# Fitting a minibinder to a Bacteroidota esterase

The surface in question on this Bacteroidota esterase is a patch of beta strands, together with a loop and the start of the chain. It mixes hydrophobic side chains, charges and backbone groups available for hydrogen bonding.

Target sequence: MPRIKVDVAENPIFQTIIPVRITDLNYGNHLGNDSLLSIIHEARVQFLYSLGYSEQNFAGVGLIMADVAIEYKSQGYYADQLKVSIGVKDISRVGFDITYSITKSENGREIIVAKAKTGMVTFDYSLNKVIELPATFLEKLP

Starting minibinder, 71 residues: DDDDDDDDDGVSVLAQSTVTVGGITYVVLQLYSDDDGYSLLYRRVDEPEWTKETFDDYDDVREASANLLAR

Every structure and binding verdict here came from computation, with no experiment behind it. Each step applied one or more swaps to the running best, beginning with a design that the model could not place reliably on the target.

## Step 1: D9L, R62N and E63Y

D9L in a binder loop, with R62N and E63Y in the second helix, was predicted to weaken binding. All three removed a charge, but neither version had a dependable placement, so contacts could not explain the result. The starting design stayed the running best.

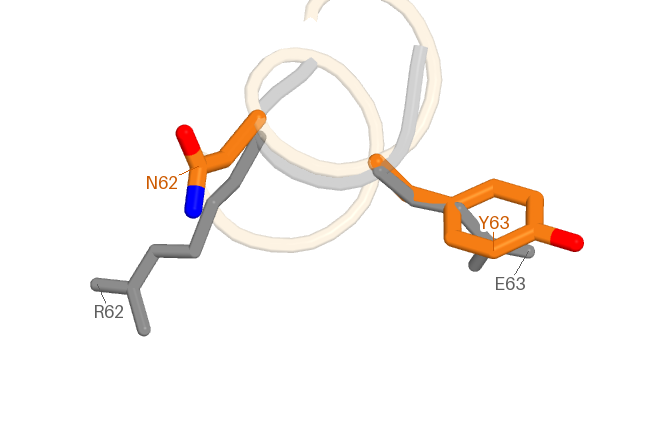
R62N and E63Y, with the old binder laid onto the new pose, old side chains gray, new ones orange, and no target residue (otherwise blue) near enough to draw. The close-ups each come from a single predicted structure, whose polar contacts are dashed; the text counts only contacts that most of the models share.

## Step 2: S12R, V13L and S17Y

Three swaps in the first strand, S12R, V13L and S17Y, came out far ahead in the prediction and became the running best. The binder now had a defined position. Its Arg12 formed a salt bridge with target Asp7, and Leu13 rested against the nonpolar target residues Pro2 and Ile4. Tyr17 hydrogen-bonded to the backbone of target Ala66 and lay against Asp67 and Val68, a double role suited to a ring bearing a hydroxyl. No single swap could take the credit.

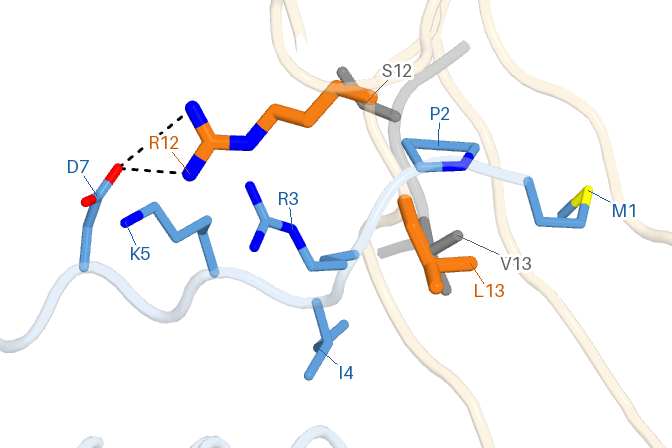
V13L and S12R beside target Pro2, Ile4 and Asp7.

## Step 3: D59S

D59S, in the second helix, was predicted to weaken binding sharply. Asp59 had hydrogen-bonded to Ser92 and touched Val94 in the target's loop. With serine, the model lost confidence in the binder's position, suggesting that a small hydroxyl could not replace the carboxylate. The swap was dropped.

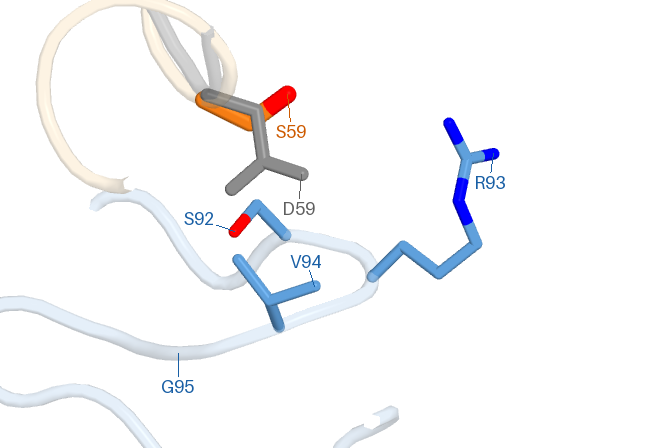
D59S near target Ser92, Arg93 and Val94.

## Step 4: D59V

At the same position, D59V came out behind in the prediction and was set aside. Valine still touched target Ser92, but its side chain could not hydrogen-bond, a plausible cost. The helix gained contacts elsewhere, while the first strand lost the backbone pairing between binder Gln16 and target Val68.

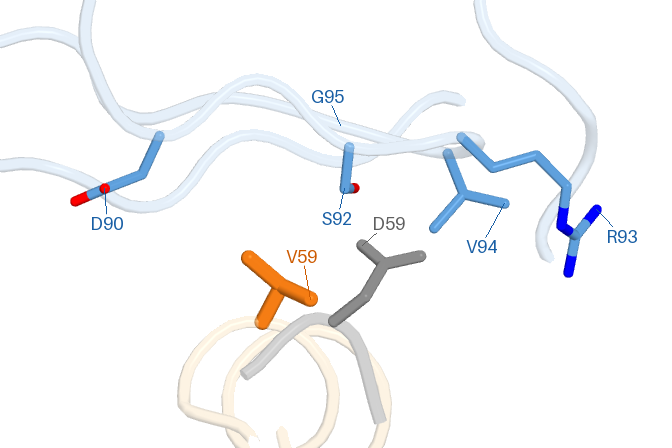
D59V beside target Asp90, Ser92 and Val94.

## Step 5: D8I and L14Y

With D8I in a loop and L14Y in the first strand, predicted binding was essentially unchanged. Asp8 had rested on target Pro2, which Ile8 only grazed. Tyr14 made a backbone hydrogen bond to target Lys117, which Leu14 had merely brushed, but binder Tyr58 lost its bond to that lysine. Gains and losses may have cancelled, and the running best stood.

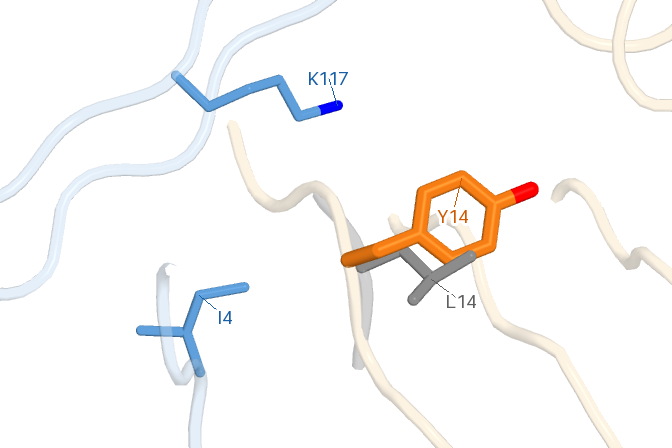
L14Y with target Ile4 and Lys117.

## Step 6: A15S, L29Q and S65T

A15S in the first strand, L29Q in the second and S65T in the second helix made the design less likely to bind, by the model. Ser15 stayed against target Asp67 and added a hydrogen bond to the Val68 backbone, while Thr65 kept serine's contact with target Ala66. However, polar Gln29 gave up leucine's hydrophobic contact with target Met1, and binder Gln16 and Gln30 lost their hydrogen bonds to the target. Those losses may have outweighed the additions. None of the swaps was kept.

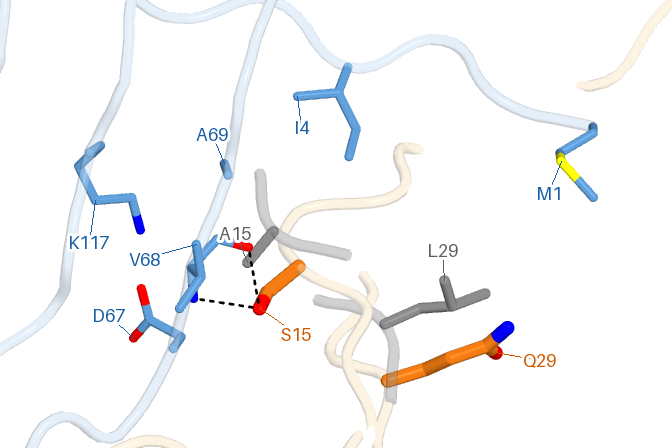
A15S and L29Q near target Met1, Asp67 and Val68.

## Step 7: Y17A

The first-strand swap Y17A fell far behind in the prediction and was discarded. It removed the ring that had covered target Asp67 and Val68 at a position also bonded to the Ala66 backbone, and no reliable placement remained. Made alone, this swap pointed to Tyr17 as an anchor.

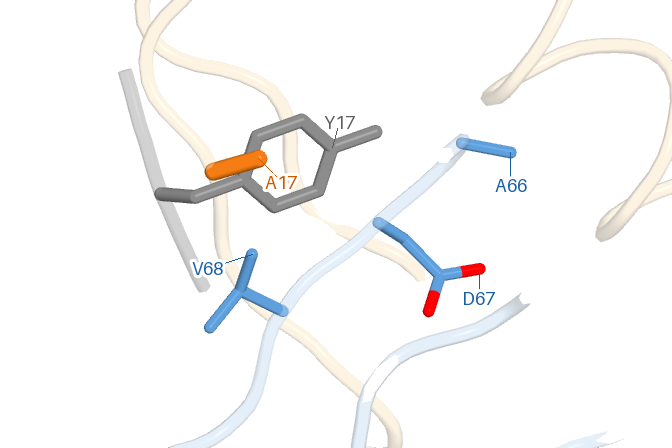
Y17A laid onto the earlier design's pose, with target Ala66, Asp67 and Val68.

## Step 8: R12S and L13A

Shortening two first-strand side chains with R12S and L13A was predicted to weaken binding greatly. Serine could not form the salt bridge to target Asp7, and alanine offered little surface to target Pro2 and Ile4. Either loss could explain why the placement became uncertain. The running best kept Arg12 and Leu13.

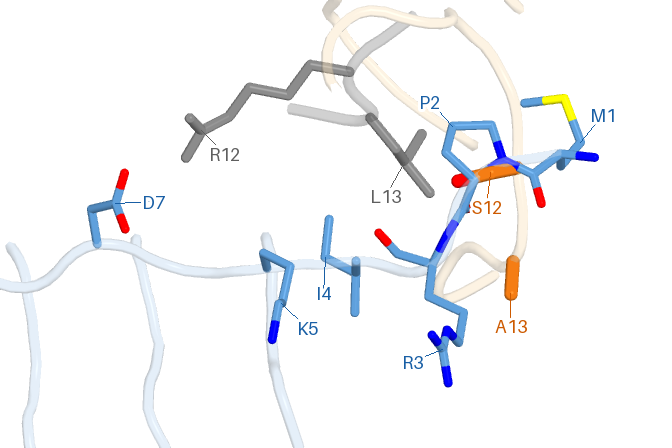
L13A and R12S laid onto the earlier pose, near target Pro2, Ile4 and Asp7.

## Step 9: D6T, D59S and E63H

Combining D6T in the first helix with D59S and E63H in the second left the design far less likely to bind, by the model. Asp6 had only skimmed the target, whereas Asp59 had bonded to target Ser92 and Glu63 had leaned on target Val130. The variant had no trustworthy position and was dropped. D59S alone had done similar damage, so this revealed little about the other swaps.

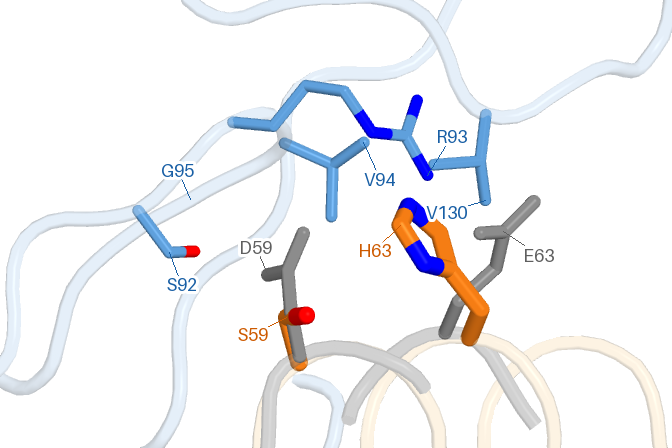
D59S and E63H laid onto the earlier pose, with target Ser92, Val94 and Val130.

## Step 10: L13A and S65L

L13A in the first strand and S65L in the second helix came out far behind in the prediction and were not kept. The model could no longer settle the binder. Trimming Leu13 may have loosened its hold on target Pro2 and Ile4, or Leu65 may have crowded the spot where serine met target Ala66.

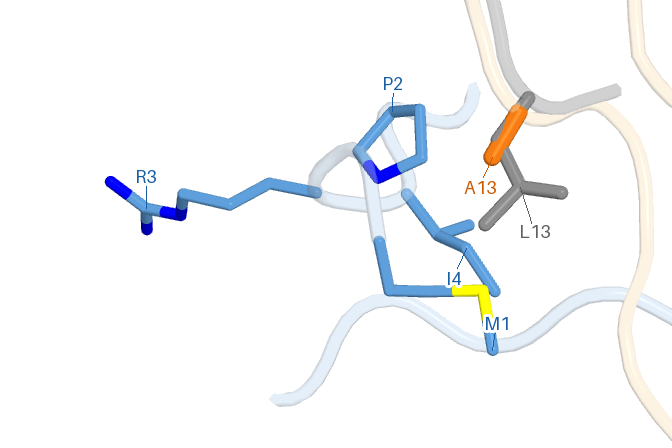
L13A beside target Pro2 and Ile4.

## Step 11: D59E

D59E, which lengthened the second-helix acid by one carbon, was predicted to weaken binding. Glu59 made a salt bridge with target Arg93 and bonded to its backbone, but lost aspartate's hydrogen bond to target Ser92 and contact with Val94. Taken with serine and valine, this suggested that the loop suited a carboxylate at aspartate's particular reach. Asp59 stayed.

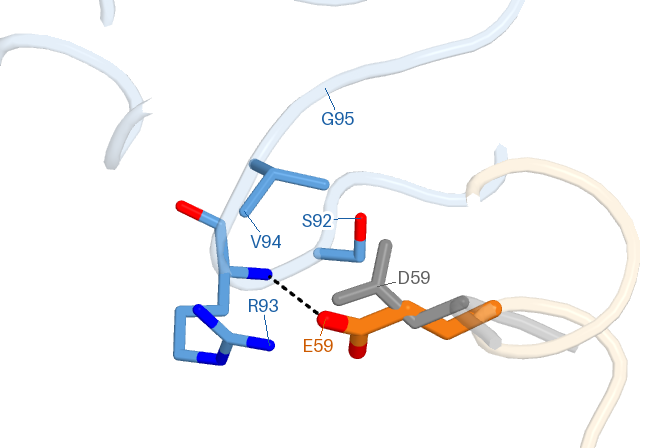
D59E with target Ser92, Arg93 and Val94.

## Step 12: R12T, A15S and Y17Q

The first-strand swaps R12T, A15S and Y17Q lowered the modelled likelihood of binding and were set aside. Thr12 lost the salt bridge to target Asp7, while Ser15 again bonded to the backbone of target Val68. Gln17 preserved tyrosine's links to target Ala66 and Val68, but not Asp67. The missing charge or ring could have contributed.

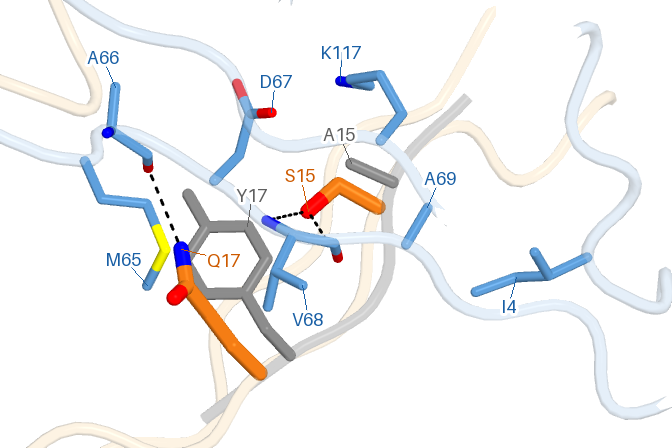
Y17Q and A15S near target Ala66, Asp67 and Val68.

## Step 13: R62Y and S65Y

R62Y and S65Y in the second helix were predicted to weaken binding severely. Arg62 had formed a salt bridge with target Asp97, hydrogen-bonded to Ser92 and the backbones of Asp90 and Gly95, and lain against Gly95, Phe96 and Val121. Tyrosine lacks arginine's charge and multiple hydrogen-bond donors, and Tyr65 may also have been too bulky beside target Ala66. The variant could not be placed confidently and was dropped.

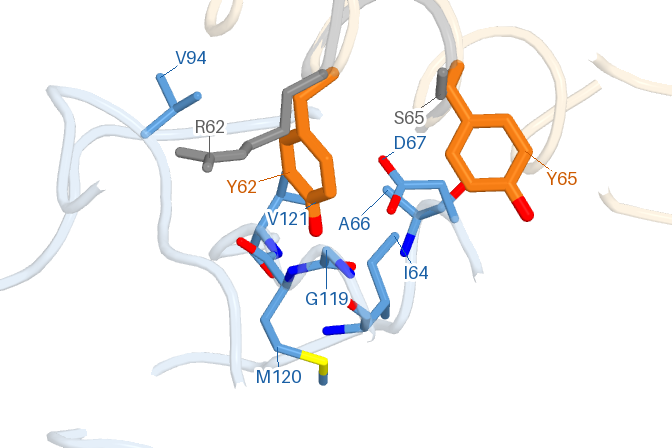
R62Y and S65Y laid onto the earlier pose, with target Ala66, Val94 and Val121.

## Step 14: D7S, R62Y and E63R

The binder loop swap D7S, with R62Y and E63R in the second helix, landed far behind in the prediction. The binder's own Asp7 had hardly met the target. Losing the Arg62 network seemed a likelier cause of the uncertain placement, though the charge reversal beside target Val130 could also have mattered. The running best was unchanged.

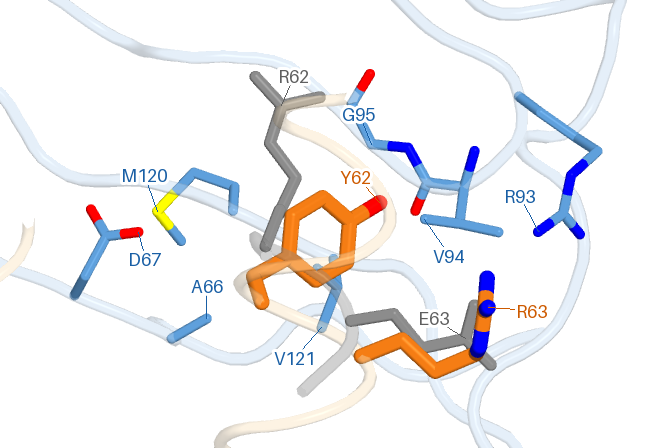
R62Y and E63R laid onto the earlier pose, near target Arg93, Gly95 and Val121.

## Step 15: L13R, E63V and A70Y

With L13R in the first strand and E63V and A70Y in the second helix, the model rated binding much less likely. The swaps put a charge where leucine had met target Pro2 and Ile4, shortened the side chain at target Val130, and added a ring near target Phe123. With no dependable structure, their effects could not be separated. None was carried forward.

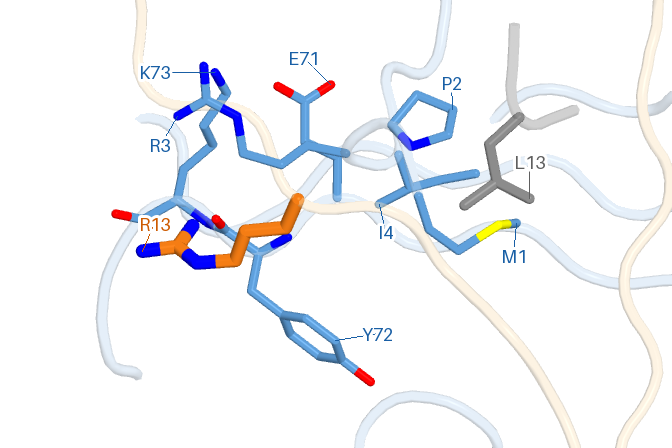
L13R laid onto the earlier pose, with target Pro2, Ile4 and Glu71.

## Step 16: A70L

A70L, near the end of the second helix, was predicted to strengthen binding and became the running best. Alanine had scarcely reached target Phe123, whereas leucine packed against it. The longer hydrophobic side chain probably buried more of the aromatic ring. Binder Arg62 also gained a contact with target Gly119.

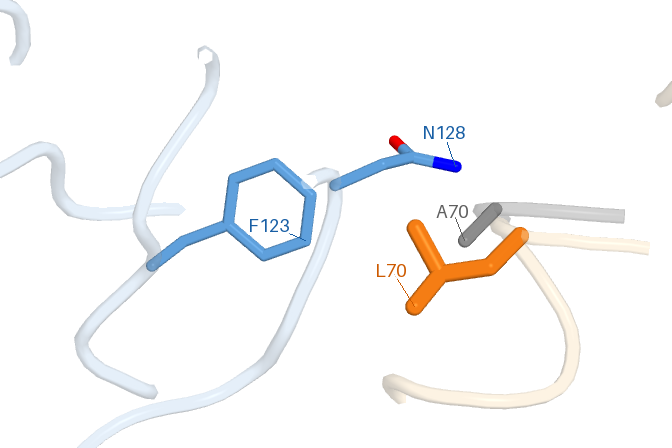
A70L beside target Phe123 and Asn128.

## Step 17: G37K and Y58L

G37K in the third strand and Y58L in the second helix came out ahead in the prediction, and both joined the running best. Position 37 had no consistent target contact before or after. Tyr58 had touched target Asp90 and hydrogen-bonded to Asp97 and Lys117, while Leu58 only brushed Asp90 and Ser92.

Meanwhile, binder Leu14 gained a backbone hydrogen bond to target Lys117, and binder Asp59 bonded to the backbone of target Arg93, although some helix packing was lost. The smaller Leu58 may have let these residues settle, but a contribution from Lys37 could not be excluded.

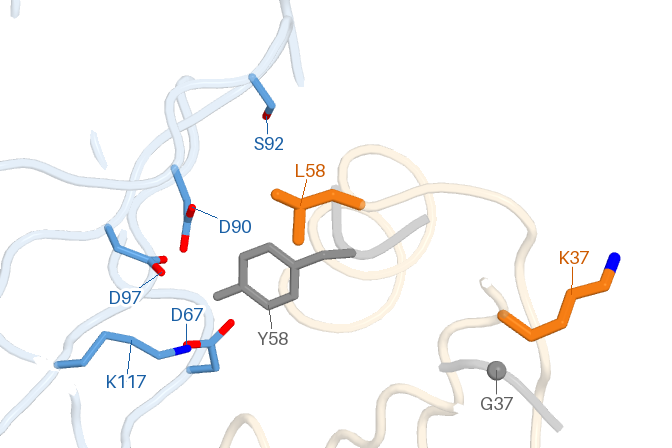
Y58L and G37K, with target Asp90, Ser92, Asp97 and Lys117.

## The overall best design

The design from step 17 came out far ahead of the start in the prediction, with a confidently modelled interface. It carried S12R, V13L, S17Y, G37K, Y58L and A70L.

Final sequence: DDDDDDDDDGVRLLAQYTVTVGGITYVVLQLYSDDDKYSLLYRRVDEPEWTKETFDDLDDVREASANLLLR

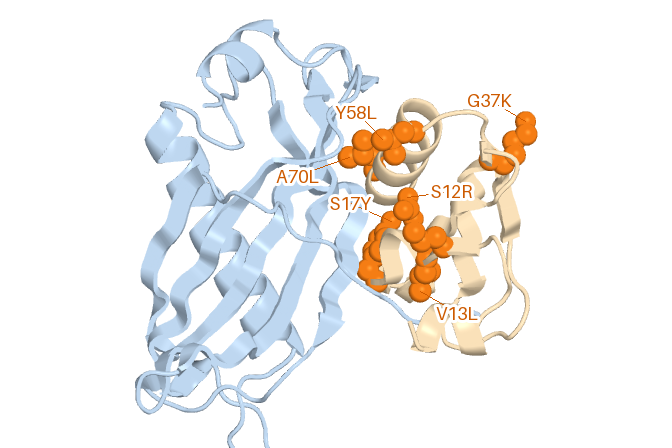
The whole final complex, with the target pale blue, the binder pale orange and side chains that differ from the start as orange spheres.

## What this target wants from a binder

The predictions favored a strand and a helix sharing the interface. On the binder's strand, that meant hydrophobic Leu13 against target Pro2 and Ile4, backbone hydrogen bonds from Leu14 and Gln16, and aromatic Tyr17 over target Asp67 and Val68. Arg12 was never tested alone, and its salt bridge was not among the final contacts.

On the helix, they favored the short acid Asp59 at target Ser92, positively charged Arg62 reaching target Asp97 and nearby backbone, and hydrophobic Leu70 against target Phe123. Position 58 did not need tyrosine's hydrogen bonds, at least alongside Lys37.

The clearest swaps to avoid were replacing Asp59 and stripping Tyr17 to alanine. Shrinking or charging Leu13, replacing Arg62 or Glu63, and enlarging Ser65 were also disfavored, though only in combinations. Added hydrogen bonds did not reliably improve predicted binding when existing contacts were lost along the way.